The target is a DUF3862 domain-containing protein from Eubacteriaceae, possibly a single domain of it: MTKAQYDKITNGMTYDQVKQIIGSDGSKLSESTYKDAQGNTVNVQIFYWQGNGSSDSNANITFQGNTVASKSSYGLK

The starting binder is a 122-residue nanobody: EVQLQASGGGFVQPGGSLRLSCAASGATLSNGLMGWFRQAPGKEREFVSAIVWDDSAIHYYADSVKGRFTISRDNSKNTVYLQMNSLRAEDTATYYCAWARISGNFFAFRYWGQGTQVTVSS

A model of the two together, with the target as the first chain:
Amino acid sequence: MTKAQYDKITNGMTYDQVKQIIGSDGSKLSESTYKDAQGNTVNVQIFYWQGNGSSDSNANITFQGNTVASKSSYGLK
Amino acid sequence: EVQLQASGGGFVQPGGSLRLSCAASGATLSNGLMGWFRQAPGKEREFVSAIVWDDSAIHYYADSVKGRFTISRDNSKNTVYLQMNSLRAEDTATYYCAWARISGNFFAFRYWGQGTQVTVSS
Repeated sequence: MTKAQYDKITNGMTYDQVKQIIGSDGSKLSESTYKDAQGNTVNVQIFYWQGNGSSDSNANITFQGNTVASKSSYGLK
Repeated sequence: EVQLQASGGGFVQPGGSLRLSCAASGATLSNGLMGWFRQAPGKEREFVSAIVWDDSAIHYYADSVKGRFTISRDNSKNTVYLQMNSLRAEDTATYYCAWARISGNFFAFRYWGQGTQVTVSS
């Protein structure tokens, strides 16, 4: 993942939209569920991608209800 | 600054076992996540397992290793272990450990150890 790709990822995007921007699948770190105020089950997933900077560069993206809720990165170029 | 040292790799036959170690120094680990990653030649580095460094000791596994690998820690030695059982050729890779501090909703694996080679061949 490049910094430019990371910057294009915004809240509300689906996993497939994120995958299309990055060009590859992420590694799933976790998956869990909770119930929203309406009693619906909401899935929470966190995915990891290797960055394009040093070998240590990386990013992770959290999906809530199948859409991006947050993101973090280190060392992207 | 956290410094990580991974060790315990080697050659093993399919179905065999290895135990990897990741020793941390240079700072007290707290409120973070210690992870194991692996990278085969020509492939992207992928997540293997992680353990939360707090009283919960919550841990995670990639689907491909569930039931075969066990992550654990020894707080007195600032060390994380990965017990790898029922090894397969697909597990052949360089294995890396990494530390991510957790701050609110943010974490990134900023601190990386040197890799240790695991080779599974018949």

Numbering runs sequentially along each chain, without an antibody scheme. The site is mostly the target's beta strands, where Leu29, Ile46, Tyr48 and Tyr74 lie among polar residues such as Asn58, Asn60 and Ser72. The binder meets it with CDR3 residues 107 to 110 and framework residues Phe37, Arg45, Phe47, Tyr60 and Trp112.

All structures and binding effects here are computed predictions, not measurements. Each trial makes substitutions in the binder and is compared with the parent, the best design so far.

## Trial 1

Problem: What happens when CDR3's Ala108 changes to Thr?

Solution: Predicted binding is greatly improved. Alanine only rests against target Ser73. Threonine keeps that contact, reaches Tyr74 and hydrogen-bonds to Ser72. Having both a hydroxyl and a methyl probably suits this partly polar, partly aromatic patch. The variant becomes the parent.

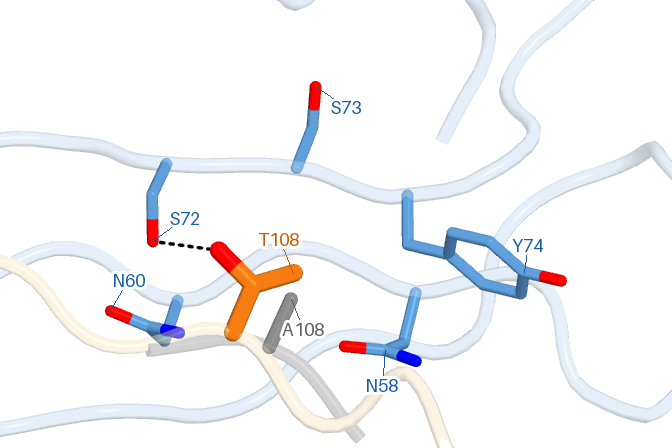
Ala108 to Thr near target Ser72, Ser73 and Tyr74, with the old side chain gray, the new one orange and target residues blue. In every panel, a dashed line is a polar contact in that particular model; the text goes by what most predictions agree on, which may be fewer bonds.

## Trial 2

Problem: How do Phe107 to Arg, Phe109 to Tyr and Arg110 to Gln fare?

Solution: Predicted binding is sharply reduced. In the parent, Phe107 lies against target Leu29, Ile46 and Asn60, Phe109 against Leu29, and Arg110 against Tyr74. The variant has no reliable placement. A charge beside hydrophobic Leu29 and Ile46 may be costly, but no substitution is isolated.

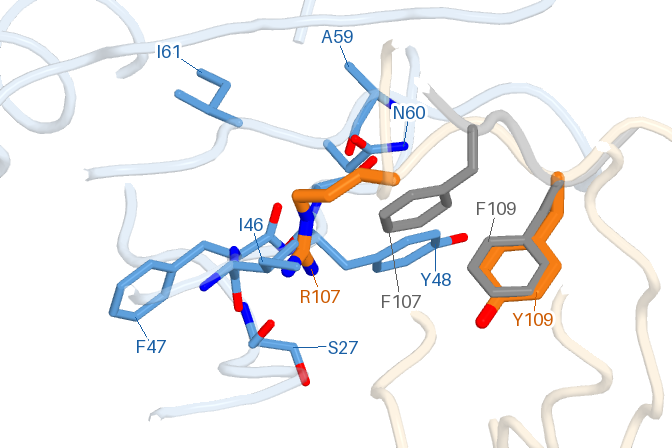
Phe107 to Arg and Phe109 to Tyr, overlaid on the parent's pose near target Ile46, Tyr48 and Asn60.

## Trial 3

Problem: What follows from Asn105 to Gln, Thr108 to Ser and Phe109 to Ile?

Solution: The trio greatly reduces predicted binding, and the docking becomes uncertain. Asn105 only grazed target Ser70, so the likelier costs are losing threonine's methyl near Tyr74 and the aromatic ring against Leu29.

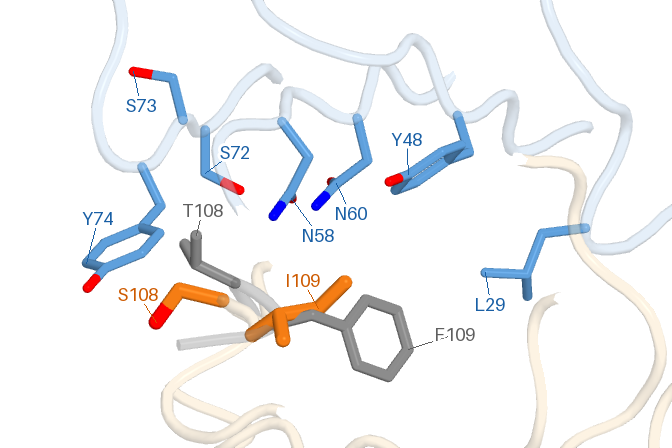
Thr108 to Ser and Phe109 to Ile, overlaid on the parent's pose near target Leu29, Ser72 and Tyr74.

## Trial 4

Problem: What is the effect of Phe107 to Thr, Thr108 to Ile and Arg110 to Leu?

Solution: Predicted binding is much reduced, with no dependable pose. Threonine offers target Leu29 and Ile46 less surface, isoleucine has no hydroxyl for Ser72, and leucine shortens the side chain facing Tyr74. Any of these could contribute.

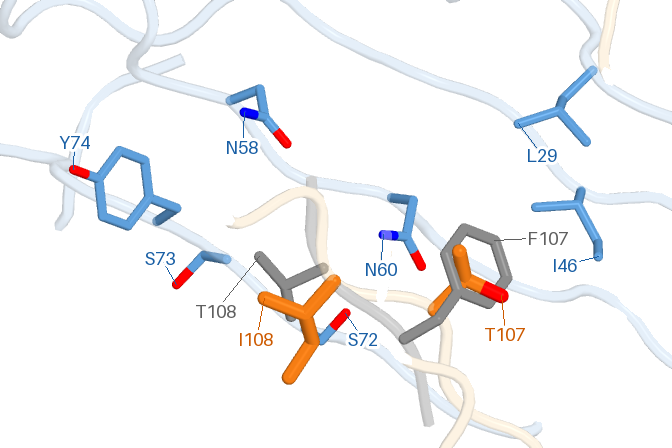
Phe107 to Thr and Thr108 to Ile, overlaid on the parent's pose near target Leu29, Ile46 and Ser72.

## Trial 5

Problem: How does the binder respond to Phe107 to Asn, Phe109 to Asn and Arg110 to Phe?

Solution: Predicted binding is steeply reduced, and no clear arrangement emerges. Both rings that covered target Leu29 become small polar amides, plausibly poor partners for a leucine. The share due to position 110 is unknown.

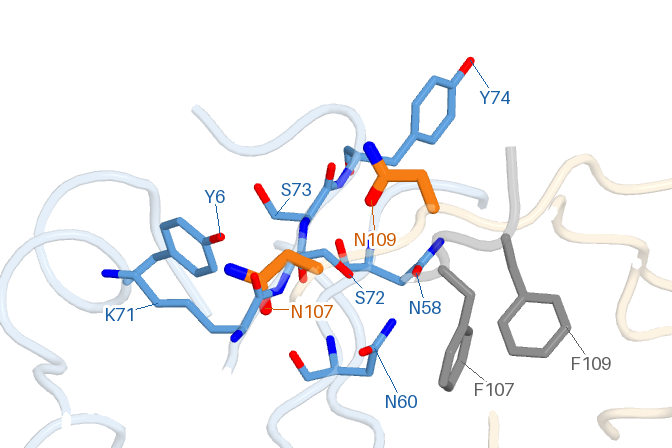
Phe107 to Asn and Phe109 to Asn, overlaid on the parent's pose near target Asn58, Asn60 and Ser72.

## Trial 6

Problem: What comes of Phe106 to Trp, Phe107 to Met and Phe109 to Ser?

Solution: These greatly reduce predicted binding and leave the pose unresolved. The ring against target Ser70 grows, while both rings against Leu29 disappear. Flexible methionine and tiny serine may not replace that packing.

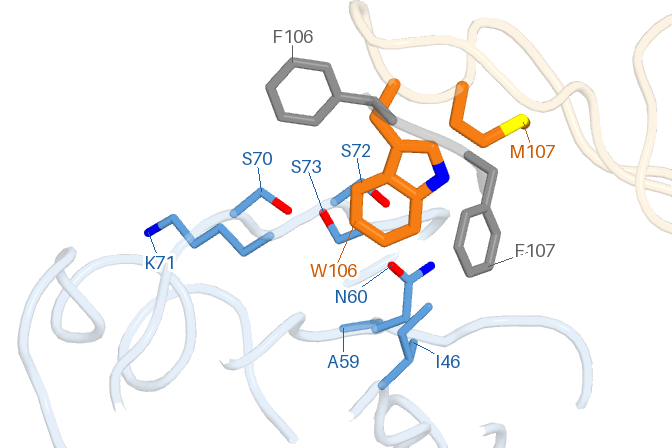
Phe107 to Met and Phe106 to Trp, overlaid on the parent's pose near target Ile46, Asn60 and Ser70.

## Trial 7

Problem: What does Asn105 to Tyr do by itself?

Solution: Predicted binding is reduced. Asparagine brushed target Ser70, and tyrosine finds no lasting partner here. So faint a lost contact does little to explain the decline.

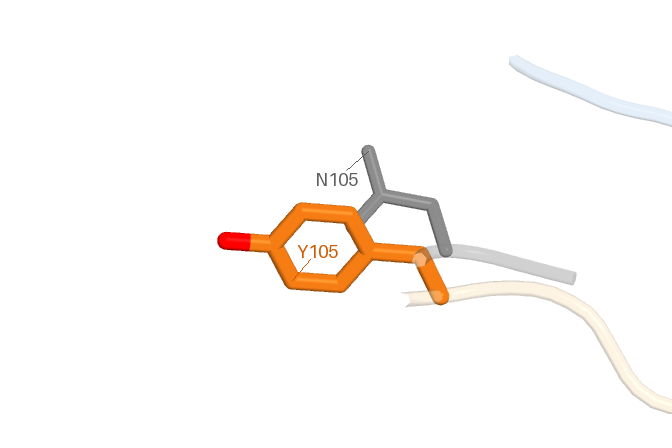
Asn105 to Tyr, with no target residue close enough to be drawn.

## Trial 8

Problem: How do Met34 to Ile, Phe107 to Ile and Thr108 to Ser fare?

Solution: Predicted binding is greatly reduced. Ile107 keeps the backbone hydrogen bonds to target Asn60 and Ser72 but loses the packing on Leu29, Ile46 and Asn60. Ser108 makes no steady contact despite its hydroxyl, and CDR1 position 34 makes none before or after. Backbone bonds alone appear insufficient.

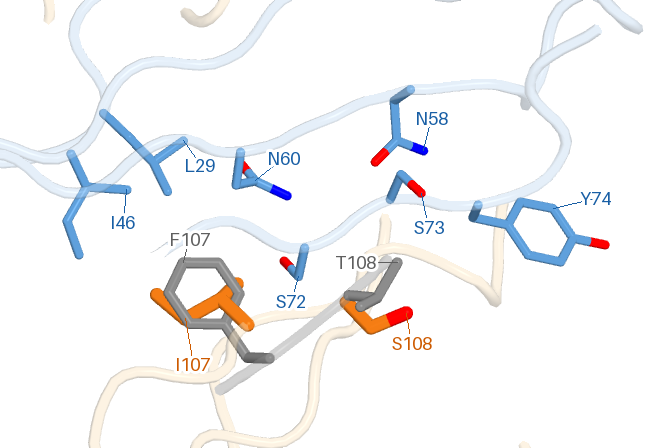
Phe107 to Ile and Thr108 to Ser near target Leu29, Ile46, Asn60 and Ser72.

## Trial 9

Problem: What happens with Phe107 to Asn, Thr108 to Gln and Arg110 to Ile?

Solution: The set leaves predicted binding far reduced and the placement doubtful. It removes the ring against target Ile46, the hydroxyl beside Ser72 and the long side chain against Tyr74, so the costs cannot be separated.

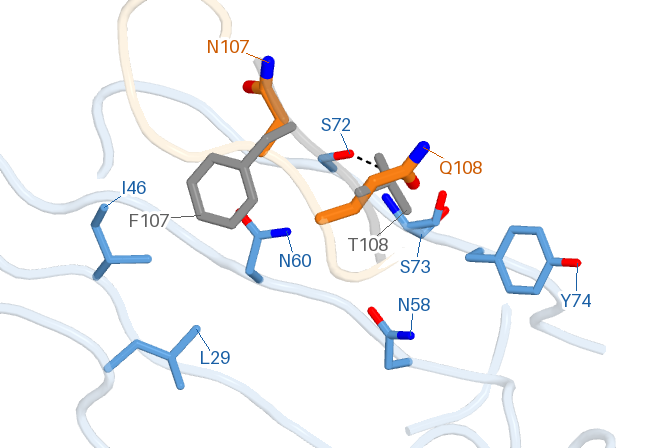
Phe107 to Asn and Thr108 to Gln near target Leu29, Ile46 and Ser72.

## Trial 10

Problem: What is the effect of Arg110 to Tyr alone?

Solution: Predicted binding is sharply reduced, with no trustworthy pose. Arginine lay against target Tyr74. Its flexible, positively charged side chain can pair well with an aromatic face, an advantage that a rigid, neutral ring may lack.

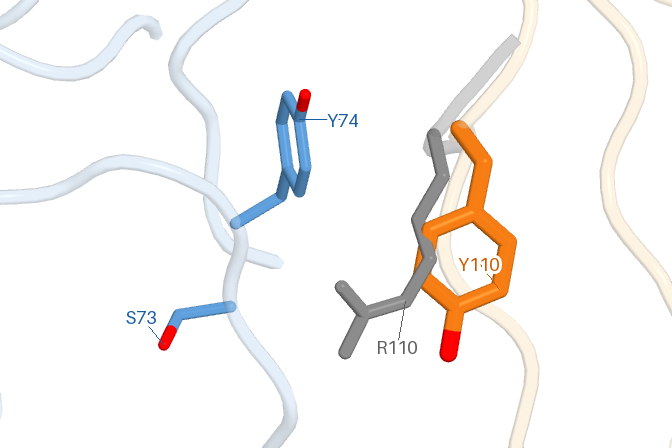
Arg110 to Tyr near target Ser73 and Tyr74.

## Trial 11

Problem: What does Phe107 to Tyr do?

Solution: It greatly reduces predicted binding, and the docking turns uncertain. The only addition is a hydroxyl. The space by target Leu29, Ile46 and Asn60 may be too tight for it, or may bury it without a hydrogen-bond partner.

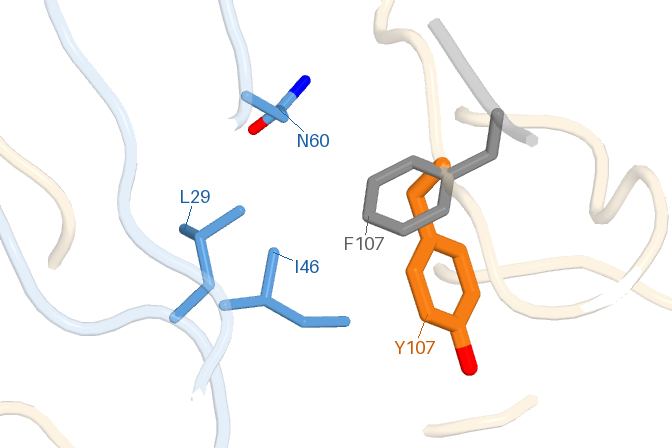
Phe107 to Tyr near target Leu29, Ile46 and Asn60.

## Trial 12

Problem: How does Phe109 to Asp fare?

Solution: Predicted binding is much reduced, and no firm pose remains. Phenylalanine covered target Leu29 while its backbone bonded to Asn58. Aspartate is short and charged, so it probably gives up that packing and is costly to shield from water.

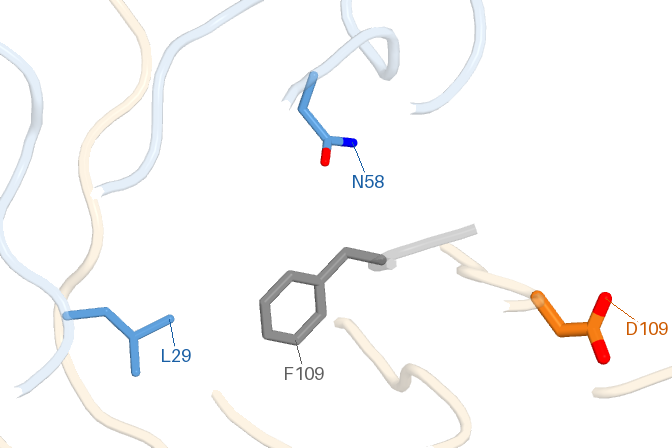
Phe109 to Asp, overlaid on the parent's pose near target Leu29 and Asn58.

## Trial 13

Problem: What follows from Thr28 to Ser, Phe106 to Leu and Phe109 to Trp?

Solution: Predicted binding is improved. Trp109 retains the contact with target Leu29 and the backbone bond to Asn58, and adds packing on Tyr48 and Asn58. Leu106 only skims Ser70 and Lys71, where phenylalanine rested on Ser70. CDR1 position 28 has no steady contact either way. Framework Asp63 also gains a salt bridge to target Lys28.

The larger ring is a plausible contributor, though it is not tested alone. All three substitutions enter the parent.

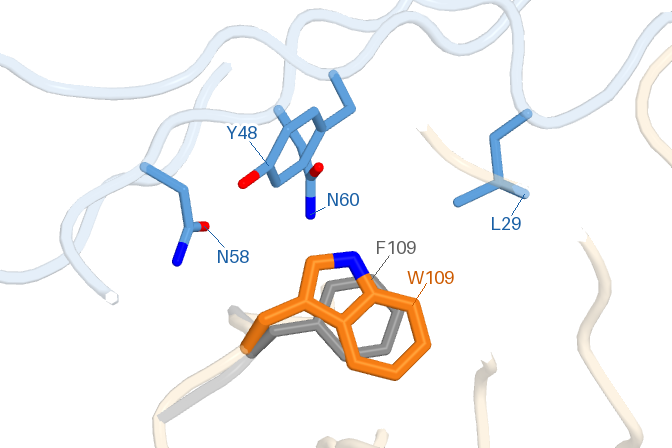
Phe109 to Trp near target Leu29, Tyr48 and Asn58.

## Trial 14

Problem: What does Arg110 to Phe do in this parent?

Solution: Predicted binding is reduced. Phenylalanine still lies against target Tyr74, but other contacts shift. Binder Gln39 and Glu44 gain hydrogen bonds to target Gln50 and Ser24, and binder Asn105 meets Val44. The salt bridge to Lys28 is lost, as is the packing of binder Arg45 on Ser55 and Phe107 on Asn60. Arginine may help seat the wider interface.

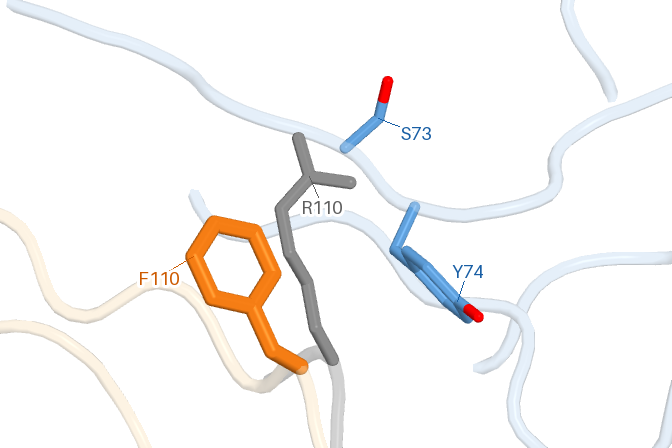
Arg110 to Phe near target Ser73 and Tyr74.

## Trial 15

Problem: How do Met34 to Ile, Ser56 to Gly and Asn105 to Tyr fare?

Solution: Together they reduce predicted binding. Position 105 goes from no steady contact to grazing target Ser70, while position 34 and CDR2 position 56 make none before or after. The contacts do not explain the loss.

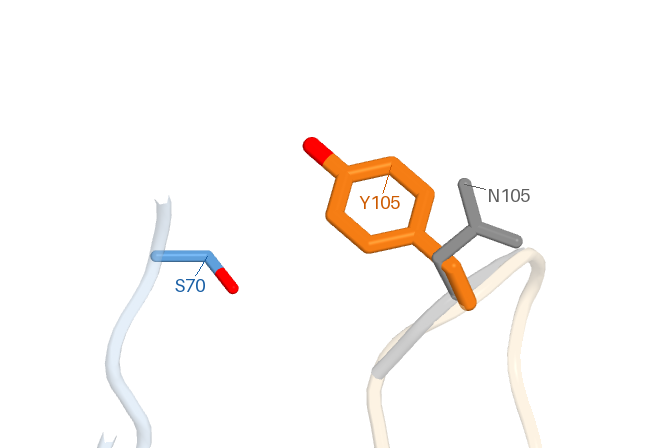
Asn105 to Tyr near target Ser70.

## Trial 16

Problem: What comes of Ser56 to Gly, Ala100 to Ser and Asn105 to Tyr?

Solution: Predicted binding is reduced. Tyr105 only brushes target Thr62 and Gln64, and neither position 56 nor CDR3 position 100 holds a contact. Binder Asp63 loses its salt bridge to Lys28, which may contribute.

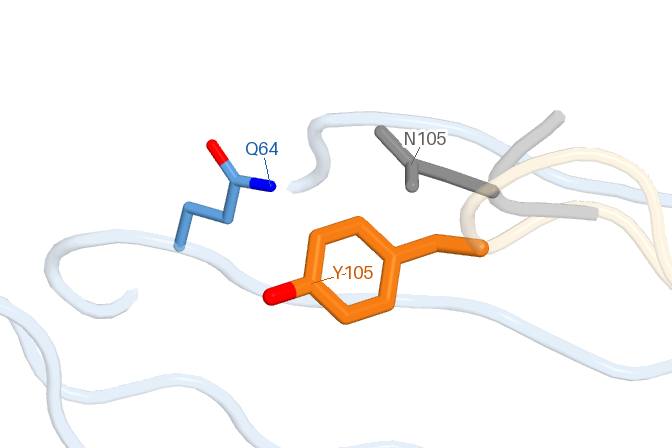
Asn105 to Tyr near target Gln64.

## Trial 17

Problem: What happens with Met34 to Ile, Ala100 to Ser and Asn105 to Tyr?

Solution: This combination improves predicted binding. Tyr105 now nestles against target Tyr34 and Val44, with a backbone hydrogen bond to Thr62, and Leu106 settles onto Ser70, Lys71 and Ser72. In exchange, Phe107 stops packing on Asn60, and Thr108 on Ser73 and Tyr74.

Ile34 and Ser100 make no steady target contact. Since Tyr105 accompanied losses in three other settings, they may together shape the loop so that its ring reaches this hydrophobic patch. All three are carried forward.

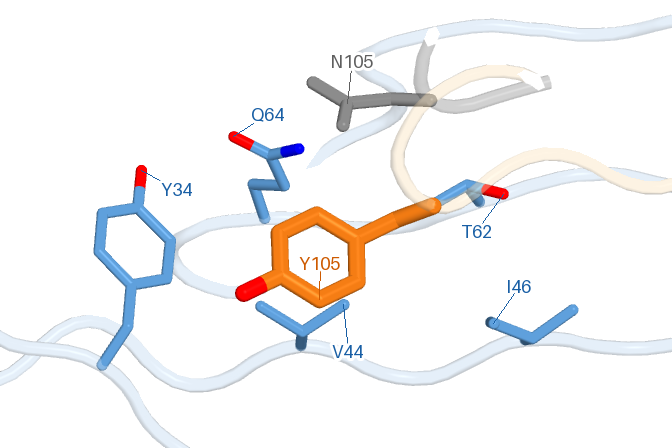
Asn105 to Tyr near target Tyr34, Val44 and Thr62, with the old binder overlaid on the new pose.

## Trial 18

Problem: What is the effect of Tyr105 to Leu, Phe107 to Gln and Arg110 to Met?

Solution: Predicted binding is greatly reduced, without a reliable pose. The rings facing target Tyr34 and Val44, and Leu29 and Ile46, are gone, as is the charge beside Tyr74. Their separate effects are unknown, and the parent stands.

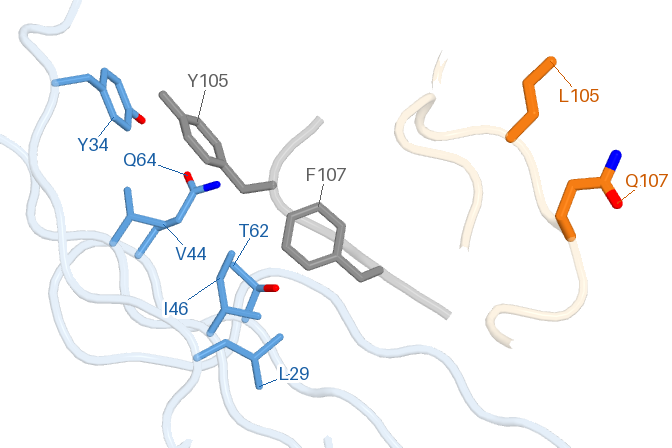
Phe107 to Gln and Tyr105 to Leu, overlaid on the parent's pose near target Leu29, Tyr34, Val44 and Ile46.

## The final design

The best design comes from trial 17: EVQLQASGGGFVQPGGSLRLSCAASGASLSNGLIGWFRQAPGKEREFVSAIVWDDSAIHYYADSVKGRFTISRDNSKNTVYLQMNSLRAEDTATYYCAWSRISGYLFTWRYWGQGTQVTVSS

It carries Thr28 to Ser, Met34 to Ile, Ala100 to Ser, Asn105 to Tyr, Phe106 to Leu, Ala108 to Thr and Phe109 to Trp. Predicted binding is greatly improved over the start, and the interface is confidently modelled.

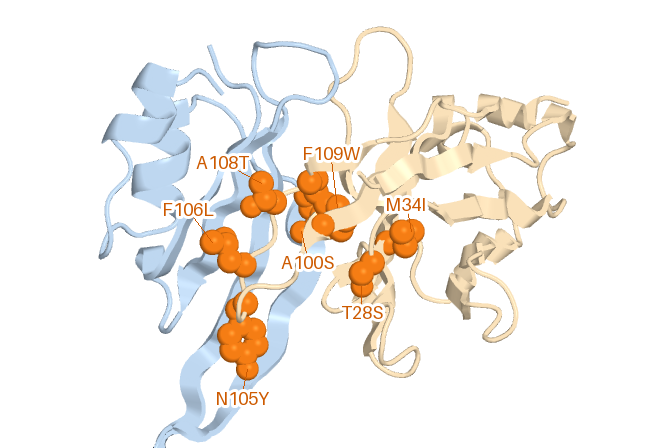
The final complex, with the target pale blue, the binder pale orange and side chains that differ from the start as orange spheres.

## What this target wants

The predictions favor a CDR3 that hydrogen-bonds through its backbone to target Asn58, Asn60, Thr62 and Ser72 while covering the nearby hydrophobic residues. That means phenylalanine at binder position 107 against Leu29 and Ile46, threonine at 108 bonding to Ser72, a large aromatic at 109 against Leu29 and Tyr48, and arginine at 110 against Tyr74. Tyrosine at 105 is favored only in the company of Ile34 and Ser100, with Leu106 beside it.

The framework completes the modelled interface. Binder Phe37 and Trp112 meet target Tyr48, Phe47 meets Leu29, and Tyr60 meets Ser30, while Arg45 and Asp63 form salt bridges with target Asp56 and Lys28.

The predictions argue against replacing Phe107, even with tyrosine, against a small or charged residue at 109, and against tyrosine or phenylalanine at 110.